# Mutating a minibinder against an anti-sigma factor antagonist

The target is an anti-sigma factor antagonist from an unclassified Aureispira.

Target sequence, possibly one domain of the protein: MTSFIQLIFNMAYSFSKKNDIQILHVDNLLNPLDNQEIIRAVEDKIQENFCEFIVDLDQMDFMNSSGLTFLISILTRSRNAGGDVAIANLSENIKKILLVTRLNSAFSIYENIEDALMFFEKENKDS

Starting binder sequence: MSVQEELEELKKEVEELIKEYEEDAKKNEEFKALLDIAKEQYKDVVKYINNPKKSLASKEFFIKLEKIRLKLIRMSLEELKAQQ

This is the structural model for those sequences.
Amino acid sequence: MTSFIQLIFNMAYSFSKKNDIQILHVDNLLNPLDNQEIIRAVEDKIQENFCEFIVDLDQMDFMNSSGLTFLISILTRSRNAGGDVAIANLSENIKKILLVTRLNSAFSIYENIEDALMFFEKENKDS
Amino acid sequence: MSVQEELEELKKEVEELIKEYEEDAKKNEEFKALLDIAKEQYKDVVKYINNPKKSLASKEFFIKLEKIRLKLIRMSLEELKAQQ
Repeated sequence: MTSFIQLIFNMAYSFSKKNDIQILHVDNLLNPLDNQEIIRAVEDKIQENFCEFIVDLDQMDFMNSSGLTFLISILTRSRNAGGDVAIANLSENIKKILLVTRLNSAFSIYENIEDALMFFEKENKDS
Repeated sequence: MSVQEELEELKKEVEELIKEYEEDAKKNEEFKALLDIAKEQYKDVVKYINNPKKSLASKEFFIKLEKIRLKLIRMSLEELKAQQ
């Protein structure tokens, strides 16, 4: 049964969890007011002692300066808490935007969520 | 320029951006959202300035990243202003 409540509330983001890693699913990051709400939700997860995040961009084909600001903000919040951020499911357009803005080296970028999860498993074993 | 001097300069630049747009933020929620991000950035920079637990390399990476974020925040504010 498809959840009509999620459609009615216009859910722009959601969290799922695998082990101690939060997976943040977003459908757009174009509006700074909406992005601030997501940042607060990430801060709530950090308060619950989750500091490792995968940002899933599967639903996005474009990013503006507000979206790039969001990605850096999440990274800074996570690293301040002792964690890190990986990005998964990038479109070719967003890959190009990250390259042109020189943010591609600031993030751990993976083809899919499973590869990003393996990054965190390896990082936690290597100290 | 030392890492400490770069952090102090970054703090000043963020503060100047906040002051430049604070009146717009009183009138418009999108300006306020962007300025709230800049205010959190200001707090982050202050935490790094005198934190002995942050390595030199960590501070250098932070400065590089936050300079990009500041530029992006400014670009977003300028774009929003132009739409007015």

Every structure and binding effect described here, however believable, is computed rather than measured.

1. E79K underperforms the starting design in silico. The binder's Glu79, on helix 3, only grazes the target's Ser65, and lysine finds no lasting partner. Elsewhere, binder Asp44 gains packing against target Arg77, but hydrogen bonds to target Asn31 and Asn80 disappear, as does the packing of binder Ile37 on target Thr69. The cost may therefore be indirect. The starting design remains the incumbent, the best so far and the parent of the next mutant.

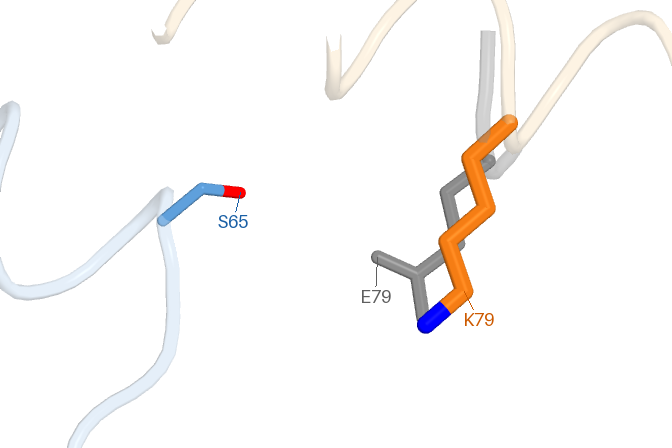
E79K beside target Ser65, with the old side chain in gray, the new one in orange and the target in blue. Dashes in these pictures mark polar contacts in a single prediction; the text goes by what most predictions agree on, which may be fewer bonds.

2. With I68F, predicted binding is much weaker. The binder's Ile68, on helix 3, rests against the hydrophobic Ile72 and Leu103 of the target. Phenylalanine instead meets target Ile97 and Thr101, and the binder docks differently. Both side chains are nonpolar, so the likely problem is shape: the ring may not fit where isoleucine sits.

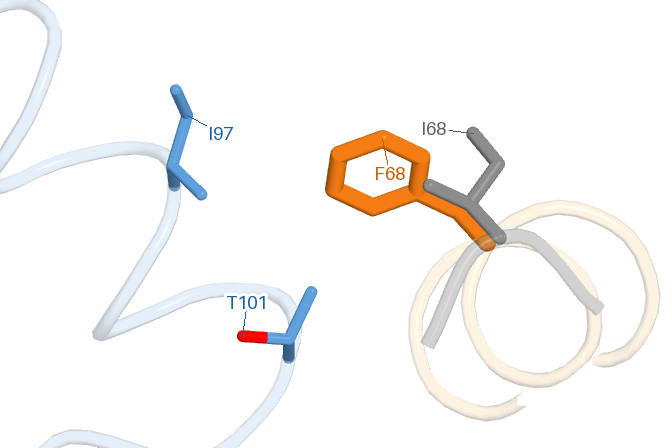
I68F with target Ile97 and Thr101, the old binder overlaid on the mutant's pose.

3. L65A/E66T underperforms by a wide margin in silico. On the incumbent's helix 3, Leu65 packs against target Ile72 and Leu75, while Glu66 hydrogen-bonds to target Thr76. The mutant cannot be placed reliably on the target. Shorter side chains could fall short of those partners, but the two effects cannot be separated here.

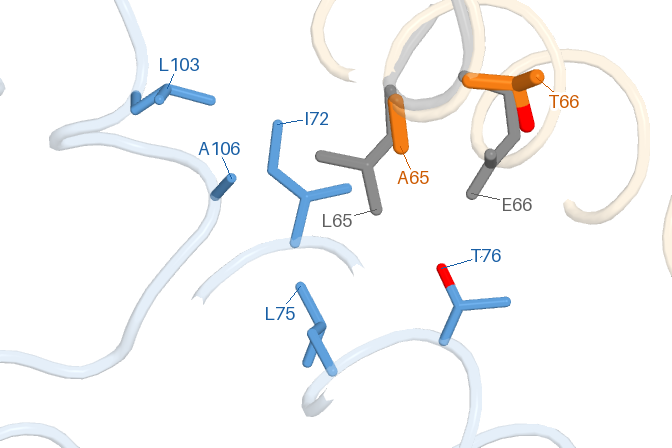
L65A/E66T overlaid on the incumbent's pose, near target Ile72, Leu75 and Thr76.

4. D44W makes predicted binding far weaker. The binder's Asp44, on helix 2, touches target Thr76, forms a salt bridge with target Arg77 and hydrogen-bonds to target Asn80. With tryptophan, no convincing complex emerges. A small acid complements this polar, positively charged patch, whereas a bulky neutral ring gives up the charge pairing and may crowd its neighbours.

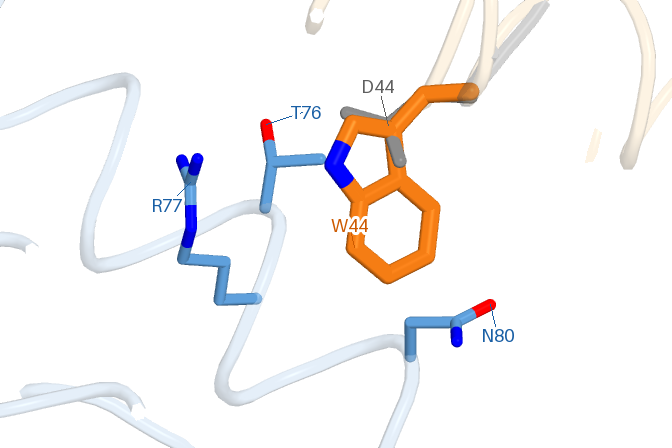
D44W with target Thr76, Arg77 and Asn80.

5. L65D also underperforms heavily in silico. The binder gives up the leucine that lies against target Ile72 and Leu75, and its docking becomes uncertain. This single mutation shows that position 65 matters in its own right, probably because burying a carboxylate against hydrocarbon strips away its water without supplying a polar partner.

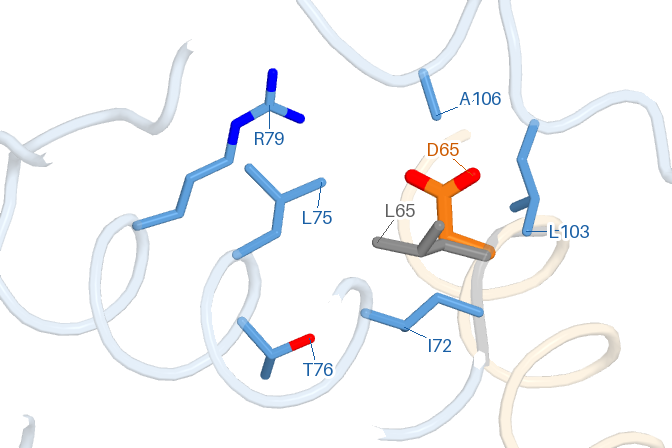
L65D overlaid on the incumbent's pose, near target Ile72, Leu75 and Leu103.

6. For F62Y/E66K, predicted binding is much weaker than the incumbent's. On binder helix 3, Phe62 only brushes target Thr76, the residue to which binder Glu66 hydrogen-bonds. The mutant has no dependable placement. Lysine cannot accept a hydrogen bond as glutamate does, and it brings positive charge toward a target helix bearing arginines, though tyrosine's added hydroxyl could also contribute.

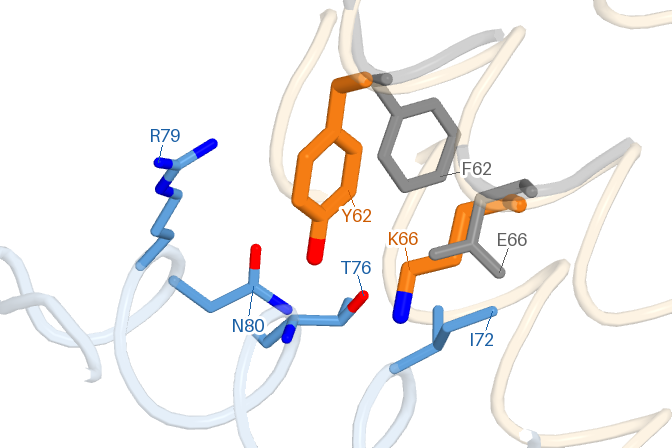
F62Y/E66K overlaid on the incumbent's pose, near target Ile72, Thr76, Arg79 and Asn80.

7. L34F/K64F/S76Q underperforms in silico. On binder helix 2, Phe34 keeps leucine's contact with target Pro32. On helix 3, Phe64 leans on target Arg102, where lysine had skimmed target Ser105. Binder Ser76 hydrogen-bonds to target Ser65 and Ser66; glutamine packs against both and bonds to the target's Ser65 backbone and Thr69. Meanwhile, binder Glu30 loses its bond to target Asn31, and binder Ile73 leaves target Thr69. New contacts, it seems, need not repay those lost elsewhere.

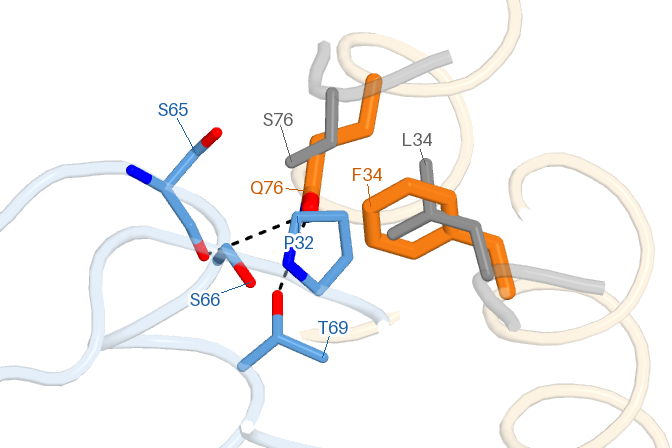
S76Q and L34F with target Pro32, Ser65, Ser66 and Thr69.

8. E8K/I63V outperforms the starting design in silico and becomes the incumbent, so both mutations carry forward. Neither binder position 8, on helix 1, nor 63, on helix 3, holds a persistent contact with the target before or after. The contacts do not explain this gain.

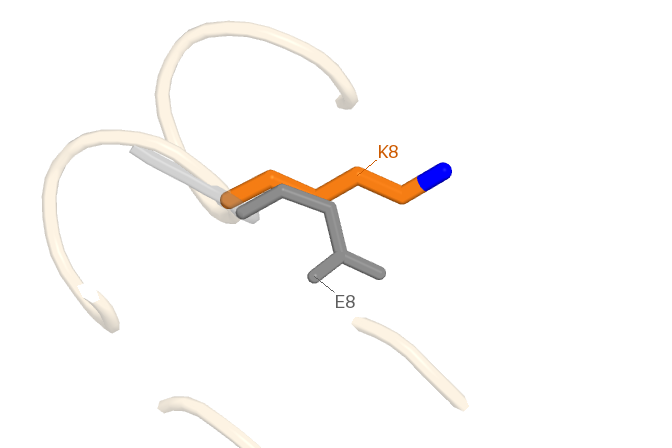
E8K, with no target residue near enough to draw.

9. Predicted binding is far weaker with S76N. The hydrogen bonds from binder Ser76 to target Ser65 and Ser66 give way to simple packing against Ser66. Asparagine is polar too, but its larger amide apparently cannot reproduce the geometry of the serine hydroxyl.

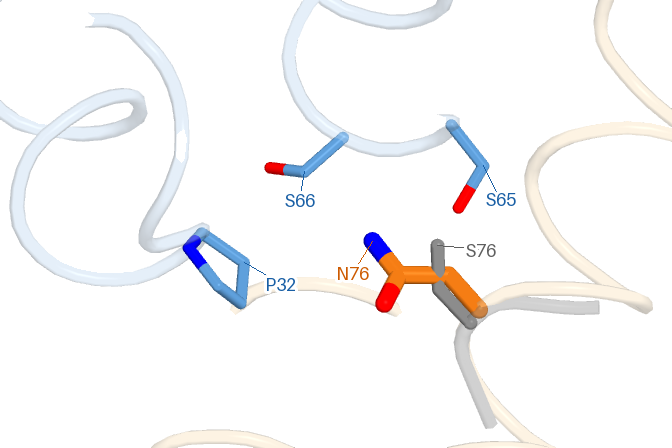
S76N with target Pro32, Ser65 and Ser66.

10. L72R underperforms the incumbent severely in silico. The binder's Leu72, on helix 3, nestles against target Ser65 and Leu68, whereas the arginine mutant yields no trustworthy complex. A long, charged side chain is probably a poor match for this largely nonpolar spot.

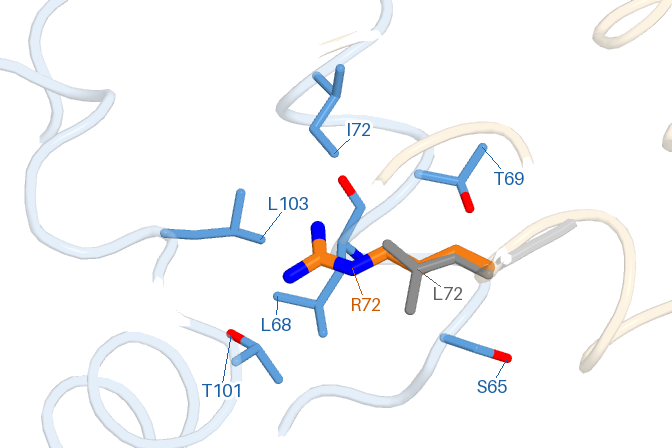
L72R overlaid on the incumbent's pose, near target Ser65, Leu68, Thr69 and Ile72.

11. L34E/I73V gives much weaker predicted binding. In the incumbent, Leu34 covers target Pro32 and Ile73 meets target Thr69; how the mutant would sit is unresolved. Placing a charge against the proline ring and trimming the isoleucine could each erode packing, and neither is tested alone.

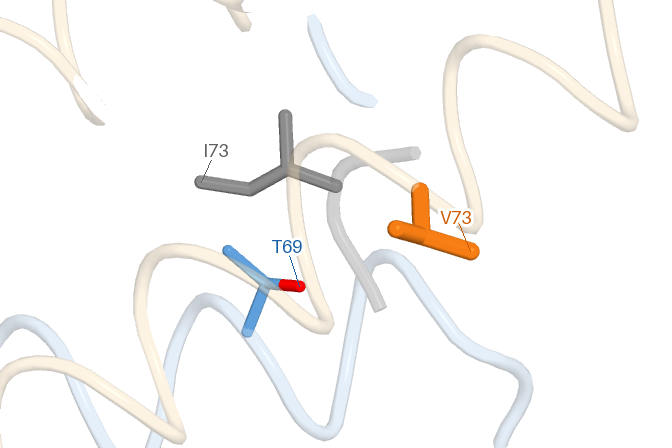
I73V overlaid on the incumbent's pose, beside target Thr69.

12. In silico, D44E/Y48N/E66R underperforms by a large margin. The incumbent's Asp44 hydrogen-bonds to target Asn80, which its helix 2 neighbour Tyr48 lightly touches, and its Glu66 bonds to target Thr76. No reliable arrangement is found for the mutant. Disruption of these polar contacts is a reasonable guess. Every mutant that replaces binder Glu66 has fared badly, but always alongside other changes.

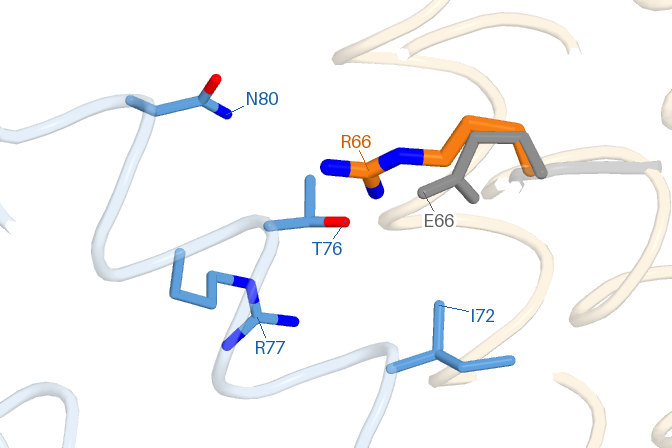
E66R overlaid on the incumbent's pose, near target Ile72, Thr76, Arg77 and Asn80.

13. A33I/E40K/L65N leaves predicted binding far weaker. In the incumbent, Ala33 on helix 2 touches target Leu33 and Gln36, Glu40 forms a salt bridge with target Arg77, and Leu65 lies on target Ile72 and Leu75. The mutant docks another way: its Ile33 meets target Ile72, its Lys40 sits against the like-charged target Arg102, and its Asn65 has no stable partner. The result fits a need for leucine at binder position 65, although any of these mutations could drive the shift.

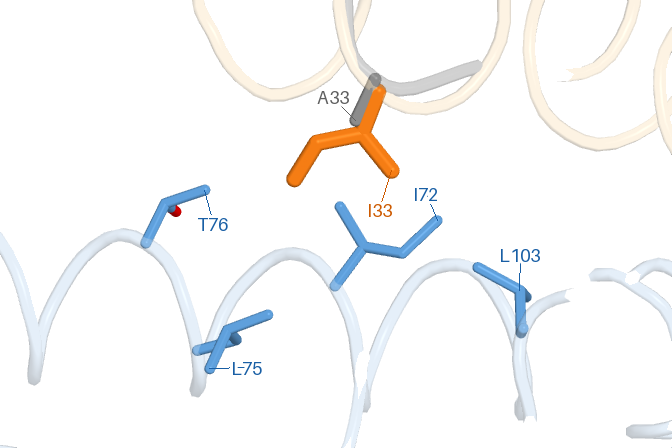
A33I with target Ile72, Leu75, Thr76 and Leu103, the old binder overlaid on the mutant's pose.

14. K47H strengthens predicted binding and joins E8K/I63V in the new incumbent. Neither lysine nor histidine at this helix 2 position engages the target consistently in this comparison, so the contacts offer no explanation. Removing positive charge near the target's arginines might help, but that is conjecture.

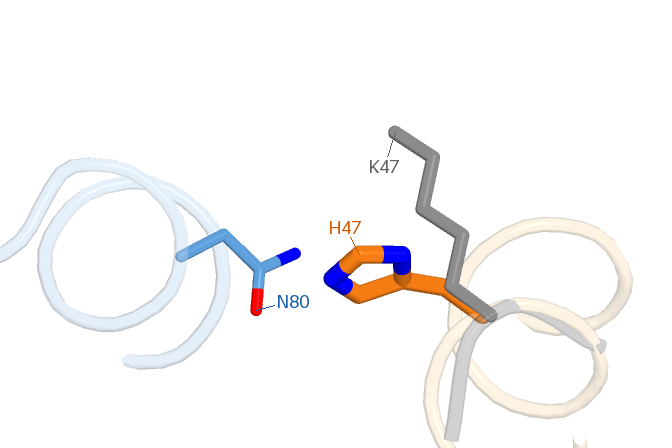
K47H beside target Asn80.

15. S76T performs about level with the incumbent in silico and is not kept. Threonine retains the hydrogen bond to target Ser65 and drops the one to target Ser66. Taken with the asparagine and glutamine mutants, this suggests that a small hydroxyl-bearing side chain aimed at target Ser65 suits the site.

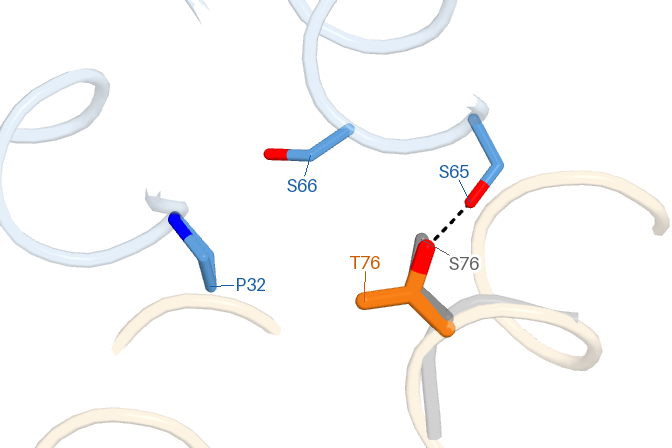
S76T with target Pro32, Ser65 and Ser66.

16. A33V underperforms sharply in silico. Binder Ala33 fits against target Pro32, Leu33 and Gln36, and valine loses the Gln36 contact. Binder Ile37 trades target Thr69 for Gln36, and binder Phe61 gains target Leu75, but binder Glu29 and Glu30 lose their respective holds on target Leu33 and Asn31. The branched side chain may wedge this end of helix 2 out of position.

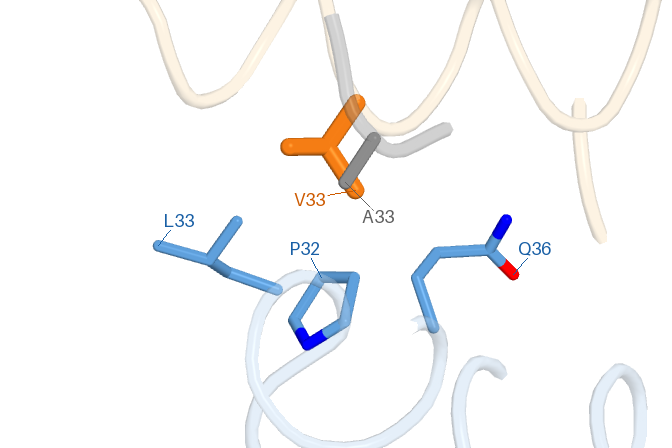
A33V with target Pro32, Leu33 and Gln36.

17. L17F/P52K/R69I outperforms the incumbent in silico and replaces it. Binder positions 17, on helix 1, and 52, in a loop, make no sustained target contact in either form. On helix 3, Ile69 keeps arginine's packing against target Thr69 and Ile72 but gives up its contact and hydrogen bond with target Ser73. Binder Gln41 now packs and hydrogen-bonds with target Thr76, and binder Glu30 reaches target Pro32. In exchange, binder Ile37 leaves target Thr69, binder Phe61 leaves target Arg79, and binder Glu40 loses its salt bridge to target Arg77. A compact hydrophobe plausibly suits this surface better than arginine, but the gain belongs to the mutations as a group.

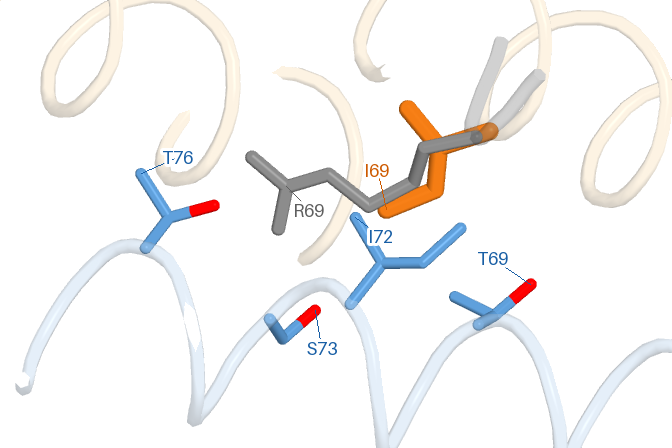
R69I with target Thr69, Ile72, Ser73 and Thr76.

18. With M75H, predicted binding is essentially unchanged, and the incumbent stays. Methionine and histidine at this helix 3 position both make only glancing contact with target Ser65, which may be why the swap matters so little.

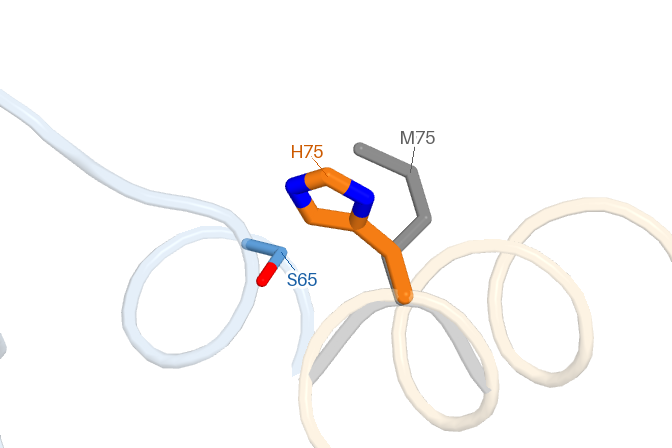
M75H beside target Ser65.

The best design overall is mutant 17, which carries E8K/L17F/K47H/P52K/I63V/R69I. Its predicted binding is far stronger than the starting design's, and its interface is modelled with confidence.

Final binder sequence: MSVQEELKELKKEVEEFIKEYEEDAKKNEEFKALLDIAKEQYKDVVHYINNKKKSLASKEFFVKLEKIILKLIRMSLEELKAQQ

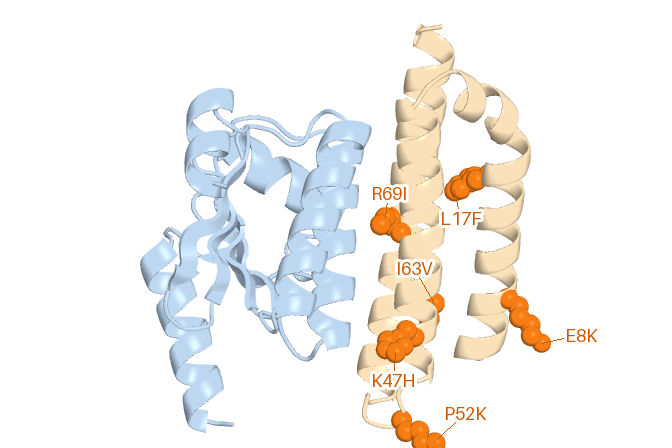
The final complex, with the target in pale blue, the binder in pale orange and side chains that differ from the start as orange spheres.

Against this target, the predictions favor a hydrophobic stripe along binder helix 3. Its Phe61, Leu65, Ile68, Ile69, Leu72 and Ile73 cover a target surface formed by Leu68, Thr69, Ile72, Leu75, Leu103 and Ala106. Medium-sized aliphatic side chains appear to suit the middle of the stripe, and serine or threonine at binder position 76 finishes it with a hydrogen bond to target Ser65.

On helix 2, they favor a small alanine at binder position 33, with Leu34 against target Pro32, Ile37 against target Ile39 and Glu30 bonded to target Asn31. Farther along, polar side chains take over: binder Gln41 bonds to target Thr76, and a small acid at position 44 pairs with target Arg77. In the final model, binder His47, Tyr48, Lys54 and Phe62 also gather around target Arg79 and Asn80.

The predictions disfavor the charged residues tried at binder positions 65 and 72, extra bulk at 33, 44 and 68, an amide at 76 and lysine at 79. Keeping binder Glu66 is prudent, though its role is never isolated. Overall, they favor preserving the close fit at the centre of the interface, since most of the mutations carried forward lie at its edge or beyond it.